# Designing an antibody against a PadR-like transcriptional regulator

The surface covered on this bacterial PadR-like transcriptional regulator combines a helical patch, rich in nonpolar side chains, with neighboring loops and arginine-bearing strands. The binder is an antibody Fv, made of heavy and light variable domains.

Target sequence: MTTARKDTDFLNGVPELLLLRLLARQPMHGYDLVQGIRLTTGGVLAFGEGSVYPVLHRLEAEGLVAGTREAVGGRTRVVYRIRPLGRKRLAAATSRWEQVAAAVAAALNGGGHAEPELG

Starting design: VH: EVQLVQSGAEVKKPGSSVKVSCKASGGSSNLNNISWVRQAPGQGLEWMGVIYPNFGITNYAQKFQGRVTITADESTSTAYMELSSLRSEDTAVYYCARSFDILGDLDSWGQGTLVTVSS VL: NFMLTQPHSVSESPGKTVTISCTRSSGSIGDNDVQWYQQRPGSAPTTVIYENSNRPSGVPDRFSGSIDSSSNSASLTISGLKTEDEADYYCQSSDKTKFQLVFGGGTKLTVL

Folding the sequences together gives this model.
């Protein structure tokens, strides 16, 4: 039985979505992917290396991304690149997220259920 | 490996603006993250701001907010820093410096551009 | 942002060891990586330590970096001092919330 923090369970699909989105823009090494999530979400979403790297390794095992060891700036790093199957997954996951986010926003903004309006 | 070449020295009058360019060549195909750091004569290094071109985000030190504009042109691998409303205390050597990692060390520095503000 | 405080100057004889401190004013020194830069007169700075203790290729192993949580500081240690080590040294950290860099005030090292 895997014991995970409640925050991690609630957001399980979000790290994958954001990692694929960042890698669709350009190849990146893992540290930049960790920081890029914080940077692009204005700090609202932050996942540590312990959360991000297992997701990257899973995406690599599924053939969605590829990691290669590269020497950059006199330092060796694993640089991740999105693969065609990963772009497909990203497109599908983005569409599903947009649909869910719109549905939740409608519900929270009183889509026909606001009691003061009804009564 | 990566070389940053800056535009030449400038002499400016108080109240005017200066725009310094920083062209990257060699190394990876991407511009990466570019900081601008200045150094007044006999003084220390003063960070002015950064652009993260992959994310379209800039951050400026509070002291320069409203006077500095940092931009990048990925197609020419060139970053720019424009400082407006120049005063004599803006006389300094202006460096561009690259970090491959978000918030990483500045691993490549331009040669510096002397901007002299005098009447 | 927090401040990084360095001594204004340090001096030591060739062959000896010097340590340059870098004290963080608020928050923990361990929250963000510390870099060290060497700047010789008339030249742009170059990295001698990154990520607290790592040396870039080409930097001699007599340069070492460390952090100390009890004093909330980072240190650059240069052993076997050479006259060519005479330079200004800057520590640098970052504000991960604002994604901004913070430099120390700099230390002039004189090798006598």
């Amino acid at each position: 039985m895997t014991t995970a923090r409640k925050d991690t369970d609630f957001l399980n699909g979000v790290p994958e979505l954001l990692l694929l989105r960042l890698l669709a823009r350009q190849p990146m090494h893992g540290y930049d992917l960790v920081q890029g999530i914080r940077l692009t979400t204005g700090g609202v979403l932050a996942f540590g290396e312990g959360s991000v790297y297992p997701v990257l390794h899973r995406l690599e095992a599924e053939g969605l991304v590829a990691g290669t060891r590269e020497a950059v700036g006199g330092r060796t790093r694993v640089v991740y690149r999105i693969r065609p199957l990963g772009r497909k997954r990203l497109a599908a996951a983005t569409s599903r997220w947009e649909q869910v986010a719109a549905a939740v926003a409608a519900a929270l903004n009183g889509g026909g259920h606001a009691e003061p309006e009804l009564g | 490996e990566v070389q940053l070449v800056q535009s030449g020295a400038e002499v400016k009058k108080p109240g005017s603006s200066v725009k310094v360019s920083c062209k990257a060549s060699g190394g990876s195909s991407n511009l990466n993250n570019i900081s601008w750091v200045r150094q007044a004569p006999g003084q220390g290094l003063e960070w002015m701001g950064v652009i993260y071109p992959n994310f379209g985000i800039t951050n400026y030190a509070q002291k320069f907010q409203g006077r500095v504009t940092i931009t990048a042109d990925e197609s020419t691998s060139t970053a720019y820093m424009e400082l407006s409303s120049l005063r004599s205390e803006d006389t300094a050597v202006y460096y561009c410096a690259r970090s491959f990692d978000i918030l990483g060390d500045l691993d490549s520095w331009g040669q510096g551009t002397l901007v002299t503000v005098s009447s | 942002n927090f401040m990084l405080t360095q001594p204004h100057s340090v001096s030591e004889s060739p062959g000896k060891t010097v340590t340059i401190s870098c004290t963080r004013s608020s928050g923990s020194i361990g929250d963000n990586d510390v870099q060290w830069y060497q700047q010789r007169p008339g030249s742009a700075p170059t990295t001698v330590i990154y990520e607290n203790s790592n040396r870039p290729s080409g930097v001699p192993d007599r340069f070492s970096g460390s952090i100390d949580s009890s004093s909330n500081s980072a240190s650059l240690t240069i052993s076997g001092l050479k006259t060519e080590d005479e330079a200004d040294y800057y520590c640098q950290s970052s504000d991960k919330t604002k994604f901004q860099l913070v430099f120390g005030g700099g230390t002039k090292l004189t090798v006598l």

Binder residues carry the prefix H: (heavy) or L: (light), and target residues have none. Numbering is sequential along each chain. All structures and outcomes here are model predictions, untested by experiment.

## 1. H:Asp107Glu

Does binding survive H:Asp107Glu intact?

Yes, and it is predicted to improve. This CDR-H3 position only grazes Arg75, before and after. Glutamate may carry its negative charge closer to the target's arginines, but the contacts do not establish a cause. The edit is carried forward.

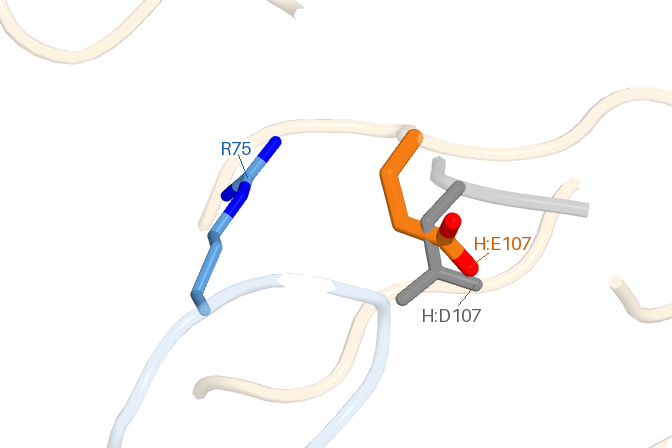
H:Asp107Glu beside Arg75, with the old side chain gray, the new one orange and the target residue blue. Throughout, dashed lines are the polar contacts of just the one model drawn; a bond that most other predictions lack is treated as absent in the text.

## 2. L:Asp33Tyr

If the binder carries L:Asp33Tyr, does its binding get stronger?

No, predicted binding stays about the same. The CDR-L1 aspartate has no steady partner, whereas tyrosine rests against Tyr31. An added contact need not bring added affinity, and the edit is not kept.

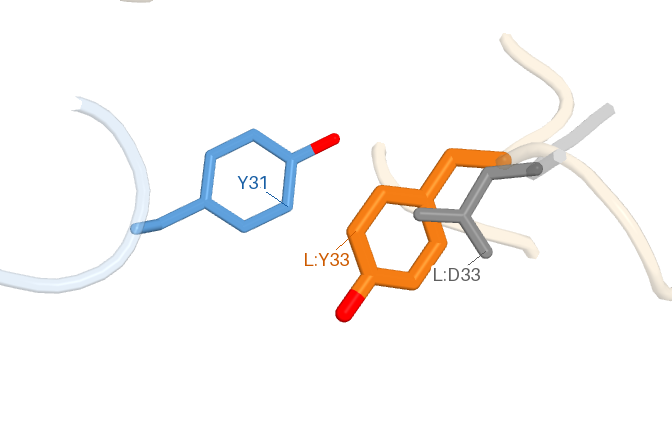
L:Asp33Tyr beside target Tyr31.

## 3. H:Asp101Ser

With H:Asp101Ser swapped in, does the binder hold the target any differently?

Not really; the modelled hold is much as before. In CDR-H3, the aspartate touches Tyr31 and forms a salt bridge with Arg77, but sits near the like-charged Asp32. Serine trades these for a hydrogen bond to His29, while H:Phe55 gains contact with Arg25. Lost attraction and relieved repulsion may roughly cancel. The aspartate stays.

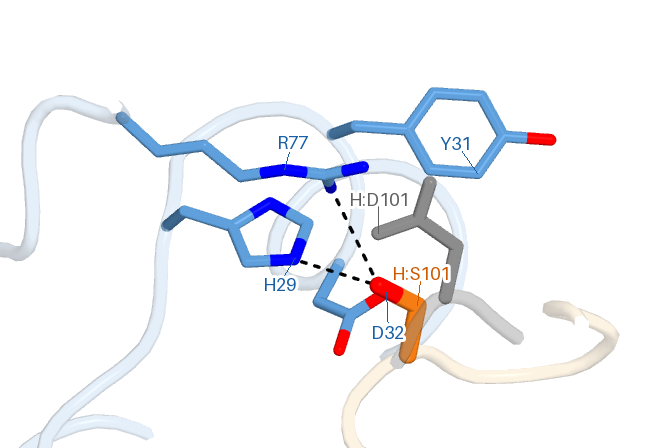
H:Asp101Ser with target His29, Tyr31, Asp32 and Arg77.

## 4. H:Phe100Tyr

How does H:Phe100Tyr compare in affinity with the best design so far?

It is predicted to match it closely. The CDR-H3 phenylalanine lies against Val72 and Gly73, and tyrosine keeps the Val72 contact. Its hydroxyl finds no target partner, and the edit is set aside.

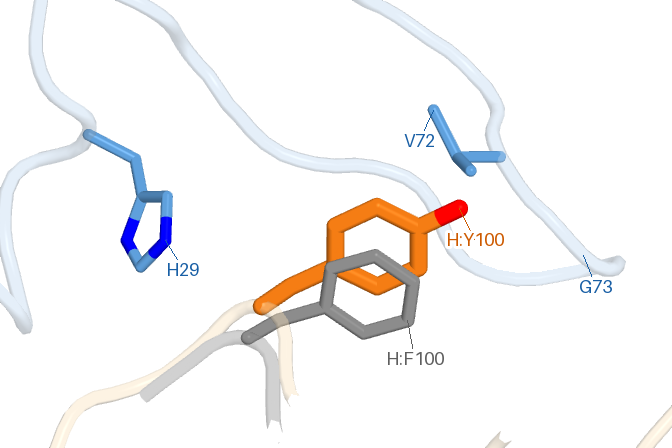
H:Phe100Tyr with target His29, Val72 and Gly73.

## 5. L:Tyr50Trp

Does binding survive L:Tyr50Trp intact?

Yes, it is predicted to be about unchanged. Either ring at this framework position lies against Arg75. Aromatic faces suit arginine's flat charged group, and a larger one apparently adds little. Tyrosine stays.

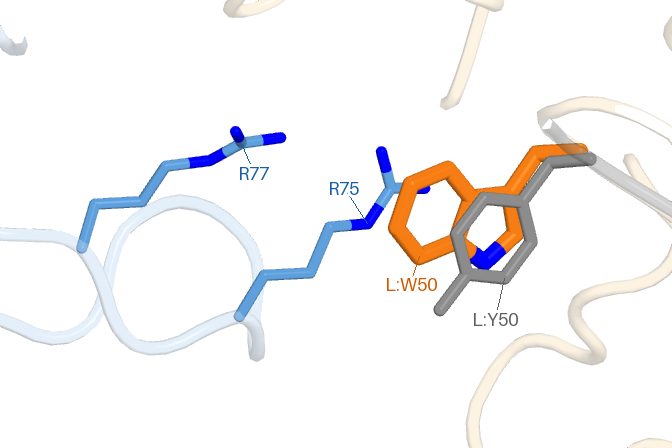
L:Tyr50Trp with target Arg75 and Arg77.

## 6. H:Phe100Tyr, H:Glu107Asp, L:Asp33Lys and L:Phe99Val

If the binder carries these four edits, does its binding get stronger?

No, computed binding stays about the same. H:Tyr100 gives up Val72 and Gly73 and only brushes Asp32, while H:Asp107 grazes Arg75 as glutamate does. L:Lys33 newly reaches Tyr31, and L:Val99 keeps the CDR-L3 contacts with Arg38 and Leu39.

Elsewhere, H:Phe55 exchanges Leu39 for Arg25, H:Leu103 meets Gln35, and H:Asp101 leaves Tyr31. Gains may be masking losses, and none of the edits is kept.

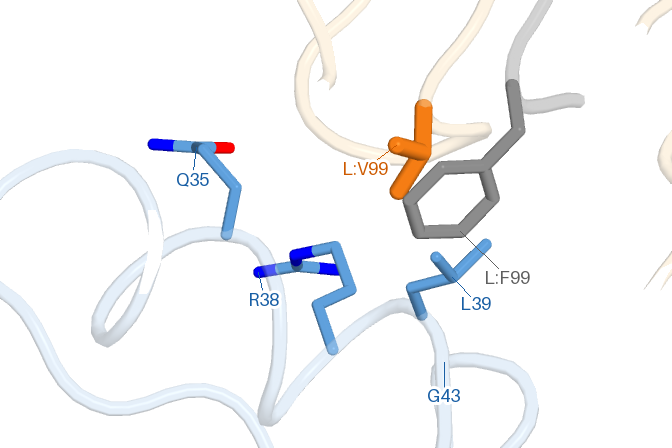
L:Phe99Val with target Gln35, Arg38, Leu39 and Gly43.

## 7. H:Ile102Ser, L:Lys96Tyr, L:Thr97Trp and L:Phe99Trp

With this set swapped in, does the binder hold the target any differently?

Yes, its predicted hold is far weaker. Beforehand, H:Ile102 nestles against Asp32, Gln35 and Leu39, with backbone hydrogen bonds to Tyr31 and Asp32. The L:Lys96 backbone bonds to Arg38, L:Thr97 brushes that arginine, and L:Phe99 covers Arg38 and Leu39.

The variant cannot be placed reliably on the target, so its contacts are unknown. Removing a nonpolar side chain from CDR-H3 while crowding CDR-L3 with large rings could spoil the fit, but no single edit can be blamed. All are dropped.

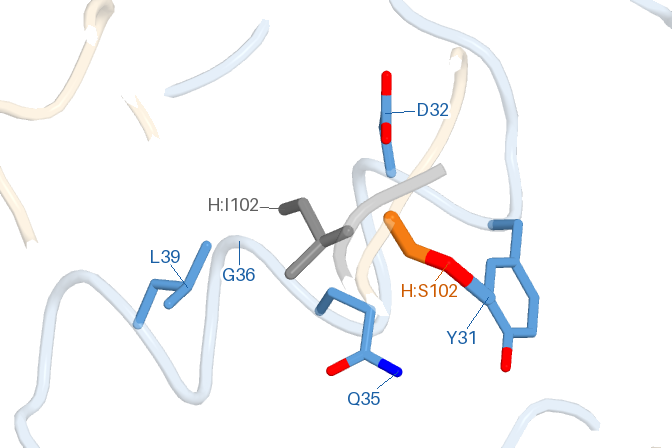
H:Ile102Ser with target Tyr31, Asp32, Gln35, Gly36 and Leu39.

## 8. H:Phe55Leu, H:Asp101Glu, L:Asn32Asp and L:Phe99Tyr

How does this variant's affinity compare with that of the best design so far?

The two are predicted to be close. In CDR-H2, H:Leu55 keeps Met28 and Thr40 but loses Leu22, Gly36 and Leu39. H:Glu101 retains Tyr31 and the Arg77 salt bridge, adds His29, and no longer sits close to Asp32.

L:Tyr99 keeps Arg38 and Leu39 and adds a hydrogen bond to Gln35, although L:Lys96 loses its backbone bond to Arg38. Neither L:Asn32 nor L:Asp32 has a steady partner. The changes may offset one another, and none is carried forward.

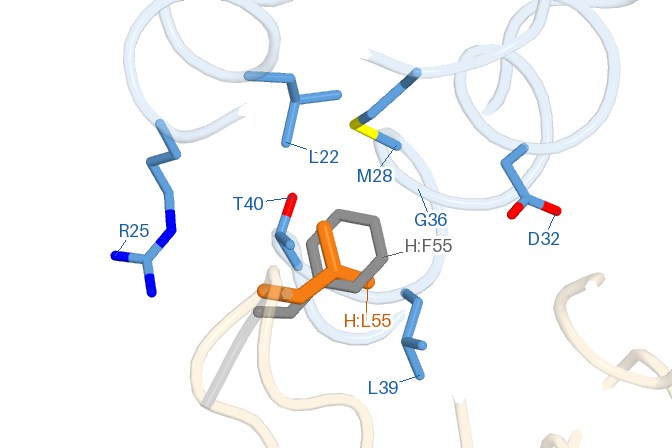
H:Phe55Leu with target residues including Leu22, Met28, Gly36, Leu39 and Thr40.

## 9. L:Lys96Ser

Does binding survive L:Lys96Ser intact?

Yes, it is expected to remain much the same. The hydrogen bond to Arg38 comes from the binder's backbone, and serine preserves it, which probably explains why the long charged side chain is dispensable here. Lysine stays.

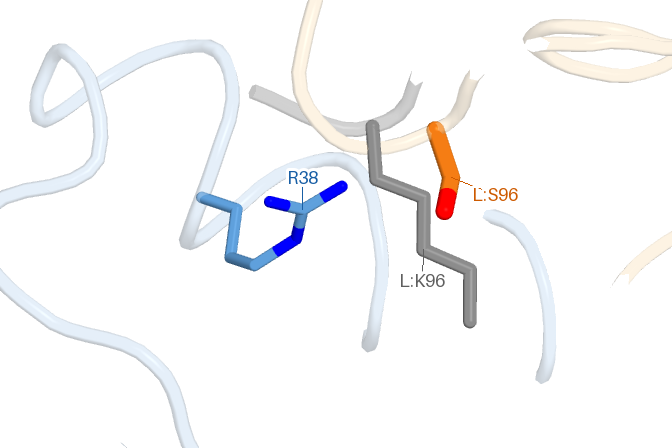
L:Lys96Ser beside target Arg38.

## 10. H:Tyr52His, H:Gly56Asn, L:Lys96Pro and L:Phe99Tyr

If the binder carries this combination, does its binding get stronger?

No, predicted binding weakens sharply instead. Before the edits, H:Tyr52 touches Leu39, H:Gly56 has no steady partner, L:Lys96 bonds to Arg38, and L:Phe99 meets Arg38 and Leu39. Afterward, no trustworthy bound arrangement emerges.

Proline restricts the backbone and lacks an amide hydrogen, so it may disturb CDR-L3. Replacing glycine could also strain CDR-H2, and histidine offers Leu39 less nonpolar surface. These possibilities cannot be separated, and the set is dropped.

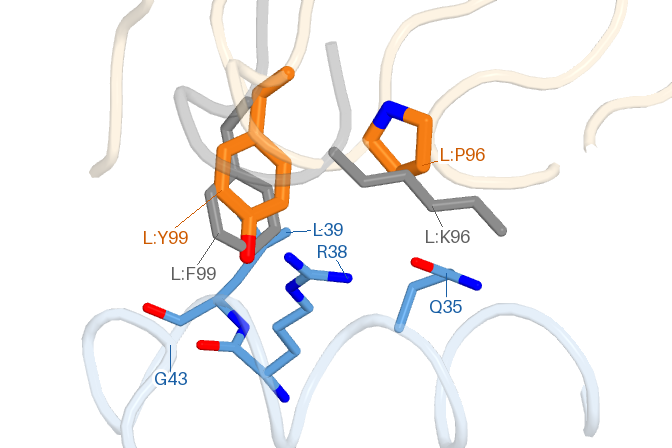
L:Phe99Tyr and L:Lys96Pro with target Gln35, Arg38, Leu39 and Gly43.

## 11. L:Phe99Trp

With only L:Phe99Trp swapped in, does the binder hold the target any differently?

Yes, it is predicted to hold less well. Both rings touch Arg38 and Leu39, so the contacts do not explain the loss. Valine and tyrosine each appear here in a combination with unchanged predicted binding, suggesting that tryptophan may be too bulky. Phenylalanine stays.

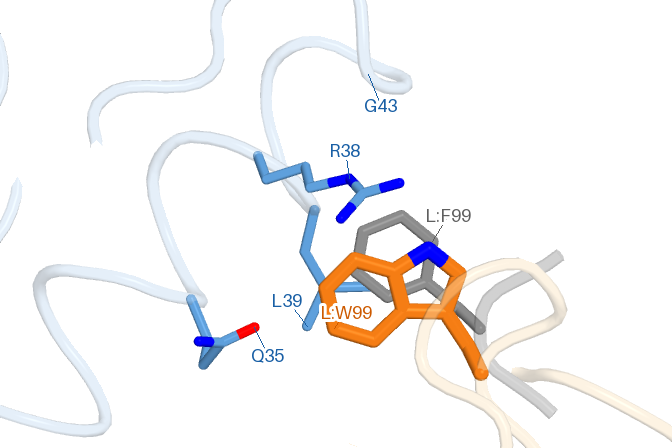
L:Phe99Trp with target Gln35, Arg38, Leu39 and Gly43.

## 12. H:Asn32Arg

How does H:Asn32Arg compare in affinity with the best design so far?

It is predicted to outperform it by a wide margin. The CDR-H1 asparagine makes no lasting contact. Arginine lies along Gln26, hydrogen-bonds to the Pro27 backbone and forms a salt bridge with the target's Asp32. Its length and positive charge appear well suited to reaching both a backbone oxygen and an acid.

Nearby, H:Phe55 gains Arg25 and Gln26 while losing Leu39, and H:Asp101 shifts from Tyr31 to Asp32. The edit is carried forward.

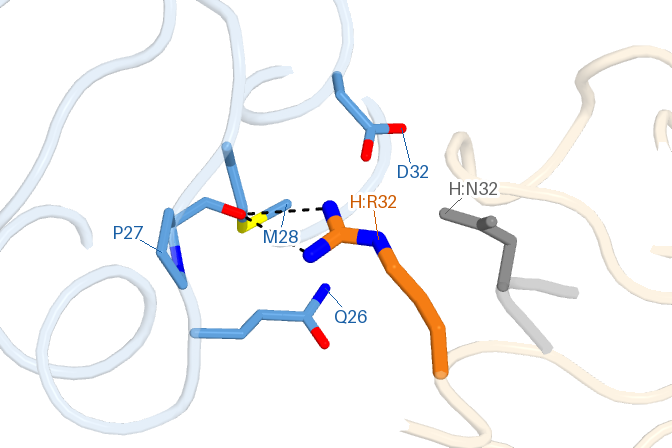
H:Asn32Arg with target Gln26, Pro27, Met28 and Asp32.

## 13. H:Asn30Ser, H:Asn54Asp, H:Asp101Ser and L:Tyr50Phe

Does binding survive these four edits intact?

Yes, and predicted binding improves. H:Ser30, like the asparagine, has no steady partner. H:Asp54 still touches Gln26 but loses the hydrogen bond, and L:Phe50 keeps a ring against Arg75.

H:Ser101 only skims His29, Asp32 and Arg77, giving up the His29 hydrogen bond and Arg77 salt bridge but removing a negative charge beside Asp32. H:Phe100 gains contact with His29. Relieved repulsion may help, yet H:Asp101Ser alone makes little difference in variant 3, before H:Arg32 is present. The credit belongs to the set, and all four edits are kept.

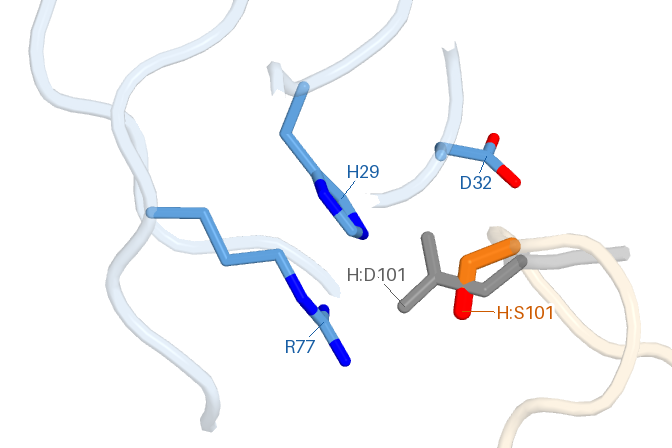
H:Asp101Ser with target His29, Asp32 and Arg77.

## 14. H:Arg32Pro

If the binder carries H:Arg32Pro, does its binding get stronger?

No, it is predicted to become far weaker. Proline loses the arginine's interactions with Gln26, Pro27 and Asp32. Although H:Ser101 gains a hydrogen bond to Arg77, H:Phe100 leaves His29 and Val79, and L:Ser57 loses its backbone bond with Gly74. This supports an anchoring role for arginine, though proline may also distort the loop. Arginine stays.

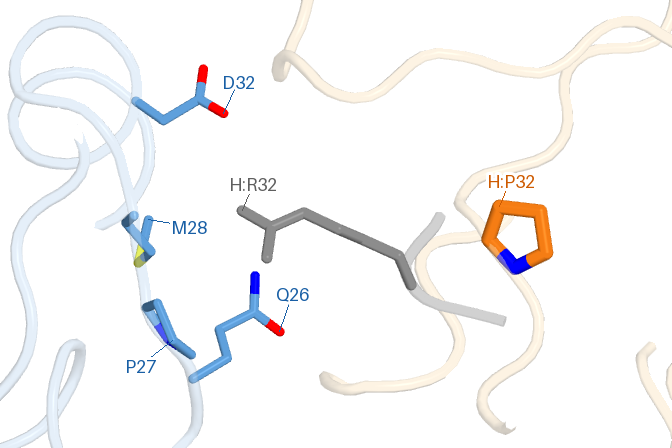
H:Arg32Pro with target Gln26, Pro27, Met28 and Asp32.

## What this target wants from a binder

The best design overall is variant 13, which carries H:Asn30Ser, H:Asn32Arg, H:Asn54Asp, H:Asp101Ser, H:Asp107Glu and L:Tyr50Phe. It is predicted to bind far better than the starting design, with a confidently modelled interface.

Final design: VH: EVQLVQSGAEVKKPGSSVKVSCKASGGSSSLRNISWVRQAPGQGLEWMGVIYPDFGITNYAQKFQGRVTITADESTSTAYMELSSLRSEDTAVYYCARSFSILGDLESWGQGTLVTVSS VL: NFMLTQPHSVSESPGKTVTISCTRSSGSIGDNDVQWYQQRPGSAPTTVIFENSNRPSGVPDRFSGSIDSSSNSASLTISGLKTEDEADYYCQSSDKTKFQLVFGGGTKLTVL

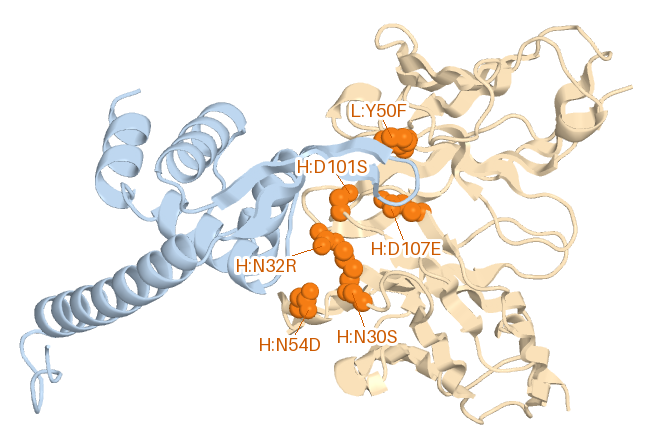
The final complex, with the target pale blue, the binder pale orange and side chains that differ from the start as orange spheres.

The predictions most clearly favor H:Arg32, a long, positive side chain that reaches Gln26, Pro27 and Asp32. Over the helical patch, the favored design uses aromatic and aliphatic residues: H:Phe55 covers Leu22, Met28 and Thr40, while H:Tyr52, H:Ile57, H:Ile102 and L:Phe99 surround Leu39.

Along the strands, it pairs acids with arginines, H:Asp105 with Arg75 and H:Glu107 with Arg77. It also sets H:Phe100 against Val72 and Val79, and L:Phe50 against Arg75, where other aromatic rings are tolerated. An acid at H:101 appears optional.

The predictions disfavor proline at H:32 and tryptophan at L:99. Less certainly, because the edits come in groups, they warn against shrinking H:Ile102 while loading CDR-L3 with large rings, and against putting proline at L:96 while replacing H:Tyr52 and H:Gly56.